The target was bacterial holo-[acyl-carrier-protein] synthase.

Target sequence: MPIGLGVDIITISRMRDVLETGGKVFMDKVFTPWEQQRAETHPDRVAYLAMTFAAKEAIFKTFGIGWETGVQFKEIEVRDGEHGEPIPVLTGRFAELASGRDVSRVLLSLSYDGDYAVAVATLSK

Starting nanobody, numbered sequentially along the chain: QVQLQESGGGLVQAGGSLRLSCAASGNIFGIYRTGWYRQAPGKERELVAGITLLGSTKYADSVKGRFTISRDNAKNTVYLQMNSLKPEDTAVYYCAVIKLGDDTTASDEIYWGQGTQVTVSS

The predicted pose of the binder on its target:
């Protein structure tokens, strides 16, 4: 039974602009080493990063946390499942927050088309 | 280590408009989110509008359709255009920025401006 739902949509062109201007610092603060390496093998590197970023935002939104609350984005890692499906892994303070809410599962769905990347996340006990 | 310069507050009649500005300087590397907050006397500070580095926006329900947040990356400045102002919009408005934290820290860093008064008379 879901107890939280989050959605985020971003433009891939905006992600491209941020990567060009923010470079390594943005990458290192938002994406784990695994995600950064995985992006290099994806057919569309920028779309992958955009979807992964949207996933982290969607998951953050599912908890209903205030805009100013500090959560390190690297405490949400989006891995590949056996068939390429997105598998979110929560660690650190974010994992503690999820435990305090009795969250047992976080499910993701990601897609992109044209210039848009979208992520939907659900929480369940 | 981040300095925020707010401007644009003042006294305005109901139905009027104001445009707030928040210019960031100093160690601005890593700013991810910028928000406008307000605090009326005796009330909690609340988020009015926010914008991310990637351009996503968020608005409080009470201001949707009347307020618009935007960003000028070249000037490191975020604007809040406030239209159709009402007396209940009277508050001190604060700009805040959130920087992405280092790998070794648990949270993002937040920096607040000193605030600018907006007063809407009927």
């Amino acid at each position: 039974m879901p107890i939280g739902l989050g959605v985020d949509i971003i433009t891939i062109s905006r992600m491209r602009d941020v990567l060009e201007t923010g470079g390594k610092v943005f990458m290192d603060k938002v994406f784990t080493p695994w995600e950064q390496q995985r992006a290099e093998t994806h057919p569309d590197r920028v779309a992958y990063l955009a979807m992964t970023f949207a996933a982290k935002e969607a998951i953050f939104k599912t908890f209903g946390i205030g805009w100013e609350t500090g959560v390190q984005f690297k405490e949400i890692e989006v891995r590949d499942g056996e068939h390429g499906e997105p598998i979110p892994v929560l660690t650190g303070r974010f994992a503690e927050l999820a435990s305090g809410r009795d969250v047992s599962r976080v499910l993701l769905s990601l897609s992109y088309d044209g210039d848009y990347a979208v992520a939907v996340a659900t929480l369940s006990k | 280590q981040v300095q925020l310069q707010e401007s644009g507050g003042g006294l305005v009649q109901a139905g009027g408009s104001l445009r707030l500005s928040c210019a960031a300087s100093g160690n601005i590397f890593g700013i991810y989110r910028t928000g406008w907050y307000r605090q009326a006397p005796g009330k909690e500070r609340e988020l009015v509008a926010g914008i991310t580095l990637l351009g996503s926006t968020k608005y409080a329900d009470s201001v949707k359709g009347r307020f618009t947040i935007s960003r000028d990356n070249a000037k490191n400045t975020v604007y809040l255009q406030m239209n159709s102002l009402k007396p209940e919009d009277t508050a001190v408005y604060y700009c805040a920025v959130i920087k992405l934290g280092d790998d070794t820290t648990a949270s993002d860093e937040i920096y607040w401006g000193q605030g600018t008064q907006v007063t809407v008379s009927s």

Nothing here was measured experimentally; all structures and binding effects are computational predictions.

## Round 1: L54Y, I98Y, D102E

Together, L54Y, I98Y and D102E ranked far worse than the starting design. Binder L54 had sat among target I10, R14, M15, V18 and F53, while binder I98 touched target W67 and E68, and binder D102 paired with target K29. Tyrosine may have overfilled the leucine's pocket, but the variant could not be placed reliably.

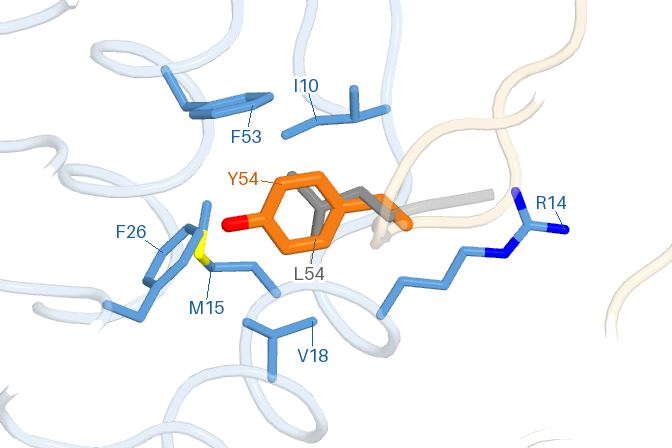
L54Y overlaid on the earlier pose, with the old side chain gray, the new one orange, and target residues including I10, M15 and F53 blue. Here and below, any dashes link polar atoms that lie close in one sampled model; the description keeps to bonds found in a majority of the models.

## Round 2: Y32L, K58T

Y32L with K58T was predicted to improve binding, and both were carried forward. Binder L32 kept the tyrosine's contact with target F73 but gave up target F53 and a hydrogen bond to target E57. Binder T58 only grazed target K61 and W67, while binder R33 gained packing against target F73. Smaller side chains may have let their neighbours settle more comfortably.

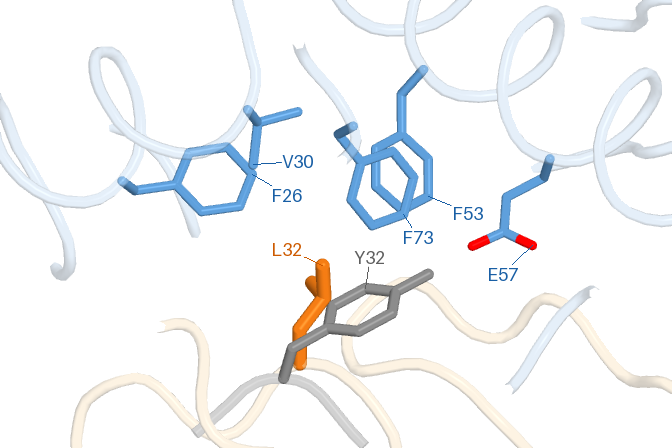
Y32L beside target F26, F53, E57 and F73.

## Round 3: L32I, R33K, G55H

The combination of L32I, R33K and G55H ranked better and became the best design so far. Binder I32 reached target F26 as well as F73, binder K33 preserved the salt bridge to target E57, and binder H55 rested against target R14, which glycine had scarcely reached. The added packing plausibly helped, though no substitution was tested alone.

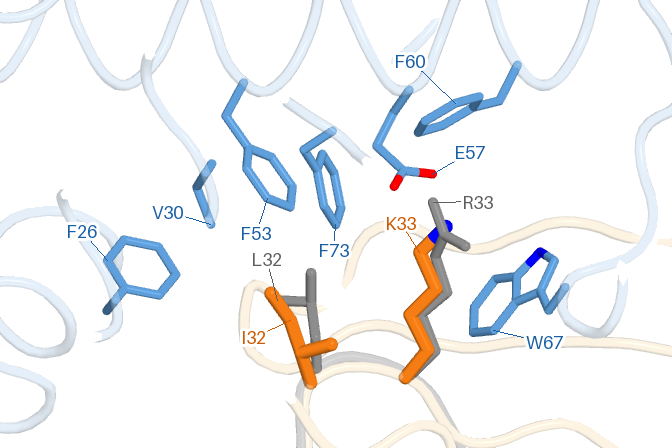
R33K and L32I near target F26, E57, W67 and F73.

## Round 4: I32W, L54E, D108H

I32W, L54E and D108H were predicted to impair binding severely, and no reliable pose emerged. Glutamate would have put a charge into binder L54's largely hydrophobic pocket, and histidine removed the charge that had paired with target K29. Tryptophan may also have crowded target F26 and F73.

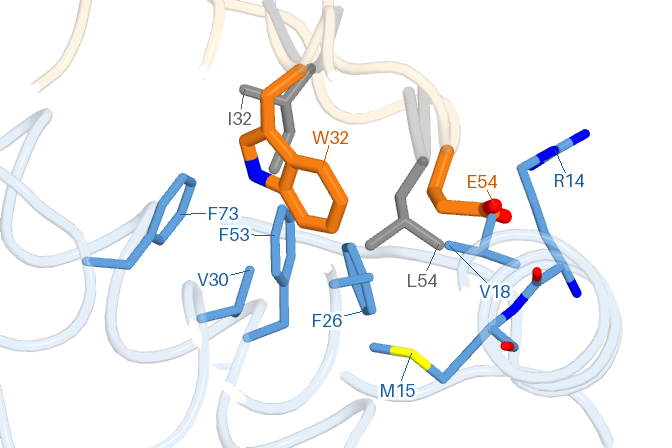
L54E and I32W overlaid on the earlier pose, near target M15, V18, F26 and F73.

## Round 5: T52N, I98V, D108F

With T52N, I98V and D108F, the nanobody was much less likely to bind, by the model. Binder position 52 traded packing on target F53 and W67 for a hydrogen bond to target E57. Binder F108 lay against target Q72 and F73, replacing the salt bridge to target K29, while binder V98 still touched target W67. The new contacts apparently did not repay the losses.

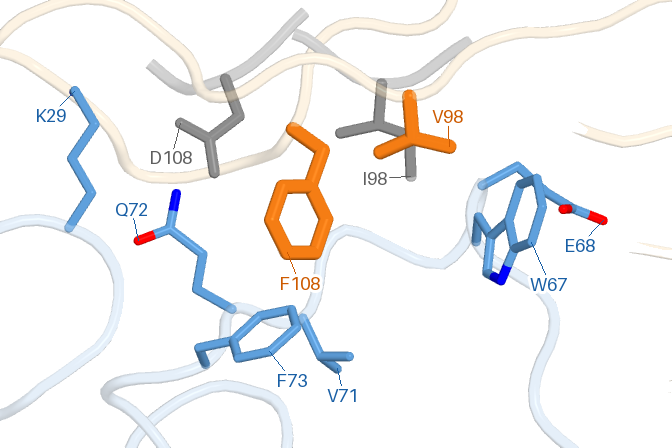
D108F and I98V beside target K29, W67, Q72 and F73.

## Round 6: I32Y, T34L, T58M

The variant carrying I32Y, T34L and T58M ranked far below the best design so far. Binder Y32 held no stable contact where isoleucine had met target F26 and F73, and the other two positions remained marginal. The pose shifted, and binder K33 lost its salt bridge to target E57, possibly because the larger side chains did not fit the earlier arrangement.

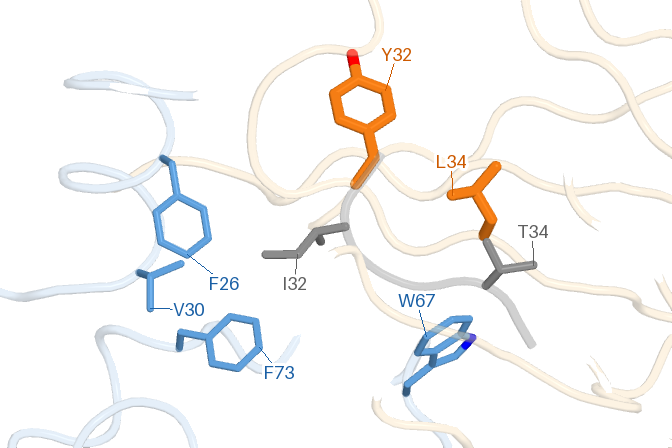
I32Y and T34L with target F26, V30, W67 and F73.

## Round 7: G50K, T52V, L54I

Predicted binding diminished sharply with G50K, T52V and L54I. Lysine introduced a long, charged chain where glycine had skimmed target W67. Valine removed a hydroxyl beside target F53 and W67, and isoleucine changed the branching in the pocket around target M15. Without a trustworthy pose, these possible causes could not be separated.

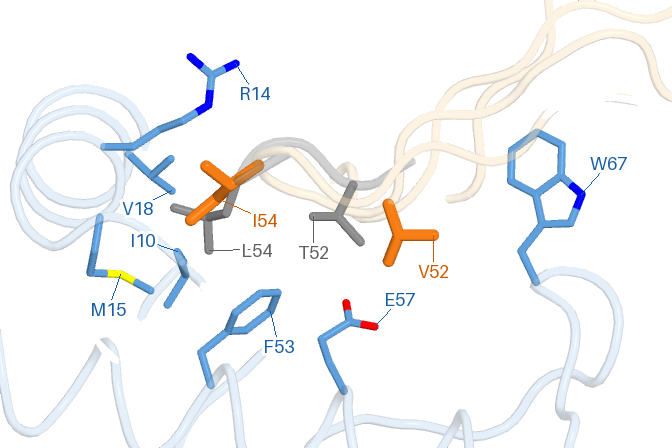
L54I and T52V among target I10, M15, F53 and W67.

## Round 8: I32Y, D102N

Pairing I32Y with D102N ranked far worse. Binder Y32 touched target F73 but no longer F26, and binder Y37 lost its hydrogen bond to the backbone of target W67. Binder D102 had by then only brushed target V25, so the tyrosine seemed the likelier cause.

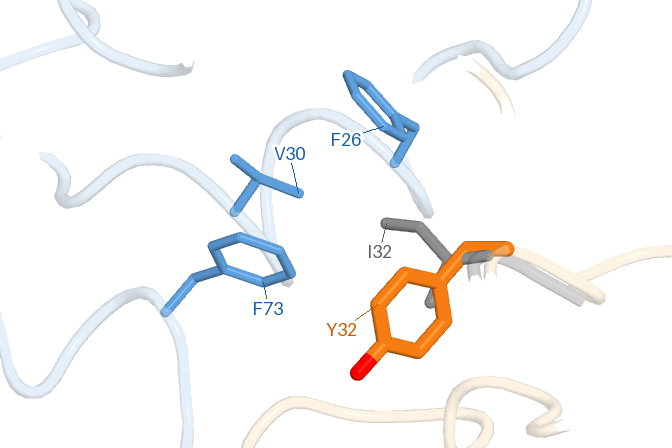
I32Y next to target F26, V30 and F73.

## Round 9: I32L, L53I, K99L

I32L, L53I and K99L were predicted to boost binding, giving a new best design so far. Binder L32 packed against target K29 and F73, while binder I53 kept target V18 and added F26, which binder L54 now reached too. Binder L99 made little contact. Better hydrophobic coverage may have outweighed the loss of binder K33's salt bridge to target E57.

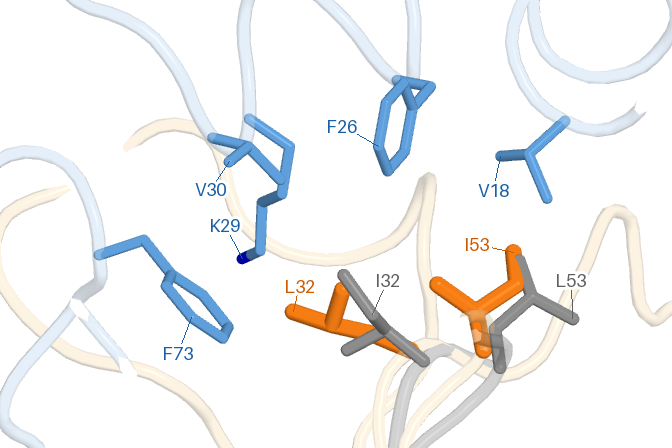
I32L and L53I with target V18, F26, K29 and F73.

## Round 10: L32I, I53P, I110L

The model made binding far less likely after L32I, I53P and I110L. Binder I32 met target F26, V30 and F73, but proline surrendered the packing on target V18 and F26, and binder L110 lost hold of target W67 and E68. Since binder I32 had been tolerated earlier, the other two substitutions were the stronger suspects.

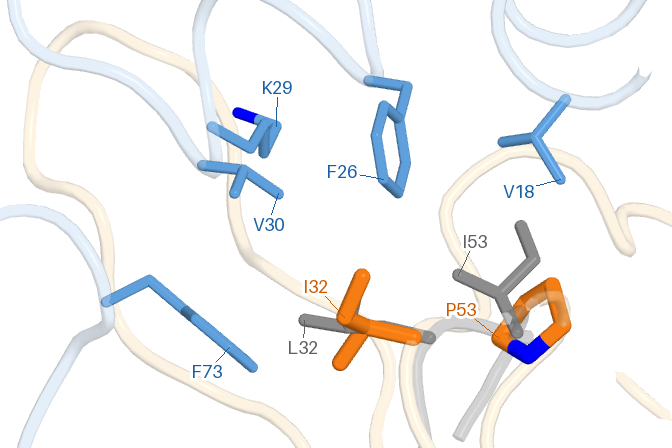
L32I and I53P near target V18, F26, V30 and F73.

## Round 11: T52I, L100T

T52I plus L100T was predicted to impair binding heavily, leaving the pose uncertain. Binder L100 had covered target V25, F26 and K29, a patch that the shorter, more polar threonine probably could not span. Isoleucine may also have been too bulky where binder T52 had met target F53 and E57.

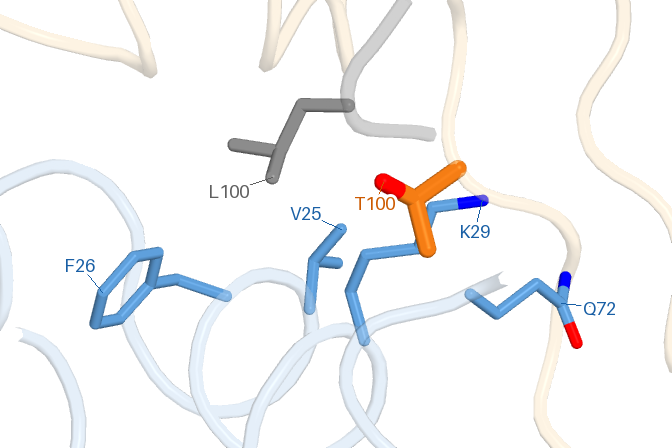
L100T overlaid on the earlier pose, beside target V25, F26 and K29.

## Round 12: F29G, G35M, L54Q

A far worse ranking followed F29G, G35M and L54Q, with no dependable placement on the target. Glycine removed the ring that had lain on target G22 and V25, and methionine added bulk near target W67. Glutamine offered a polar amide to the mostly nonpolar pocket around binder L54, probably a poor match.

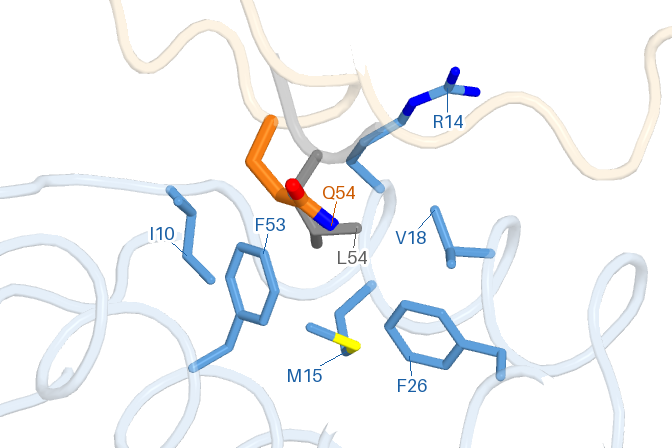
L54Q among target I10, M15, V18, F26 and F53.

## Round 13: F29G, K33A, S107P

F29G, K33A and S107P were predicted to diminish binding greatly. Binder G29 lost target G22 and V25, binder A33 kept target W67 but lost F73, and binder P107 left target G70. Binder Y37 also lost its packing and hydrogen bond with target W67, suggesting a broadly thinned interface.

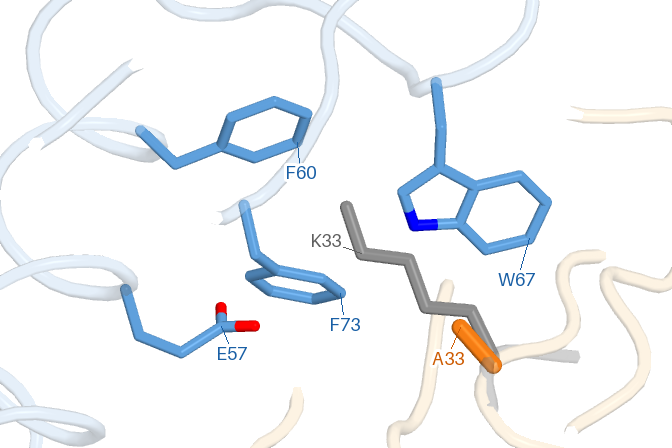
K33A beside target E57, F60, W67 and F73.

## Round 14: F29G, L32F, D108N

Combining F29G, L32F and D108N ranked worse. Binder F32 engaged target F26, F53 and F73, but binder G29 again made no lasting contact. Binder N108 hydrogen-bonded to target V71 and Q72, yet lacked the charge for a salt bridge with target K29. The extra aromatic packing seemingly fell short of compensating.

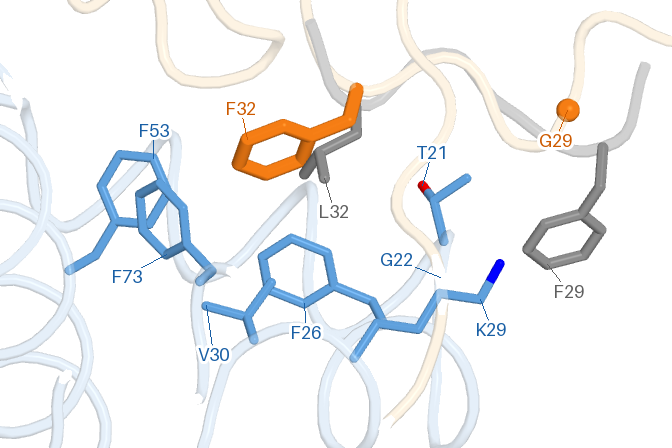
L32F and F29G near target G22, F26, F53 and F73.

## Round 15: K33A, S56T, D108N

K33A, S56T and D108N left the nanobody far less likely to bind, by the model. Binder A33 again lost target F73, and binder N108 retained neither the aspartate's salt bridge nor its hydrogen bonds. Binder T56 hydrogen-bonded to target E57 instead of D8. The first two losses offered a plausible explanation, though none of the three was isolated.

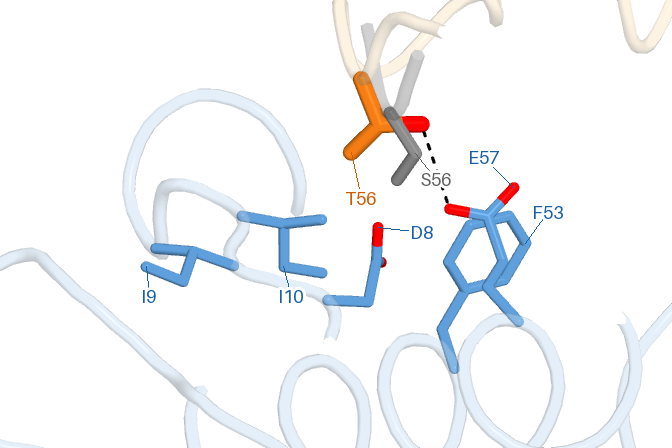
S56T with target D8, I10, F53 and E57.

## What the predictions favored

The overall best design came from round 9 and ranked far better than the start, with a confidently predicted interface. It carried Y32L, R33K, L53I, G55H, K58T and K99L.

Final sequence: QVQLQESGGGLVQAGGSLRLSCAASGNIFGILKTGWYRQAPGKERELVAGITILHSTTYADSVKGRFTISRDNAKNTVYLQMNSLKPEDTAVYYCAVILLGDDTTASDEIYWGQGTQVTVSS

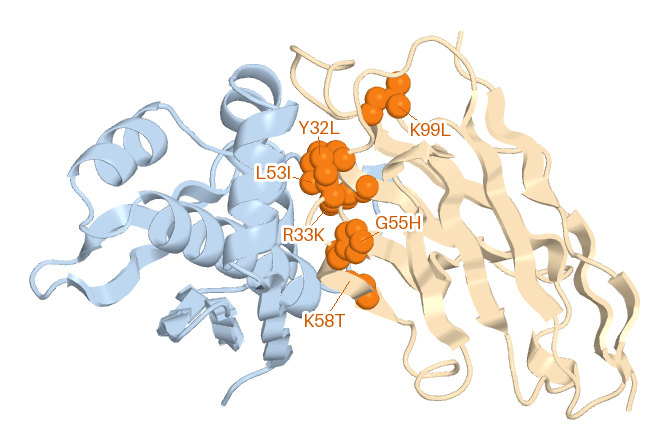
The final complex, with the target pale blue, the binder pale orange and side chains that differ from the start as orange spheres.

The predictions favored medium-sized aliphatic side chains on the target's hydrophobic surface. Binder L54 filled the pocket around target I10, M15 and F53, binder I53 and L100 flanked target F26, and leucine or isoleucine at binder position 32 met target F73. Around these, binder F29 supplied a ring against target V25, binder K33 a long chain across target W67 and F73, and binder Y37, I98 and I110 further packing on target W67. The favored polar residues included binder T52 beside target E57 and the acidic binder D108 opposite target K29.

The predictions disfavored variants with aromatics at binder position 32, replacements of binder T52, L54 or D108, or shortened side chains at binder F29, K33 or L100. Because substitutions always came in groups, these preferences remained inferences from combinations.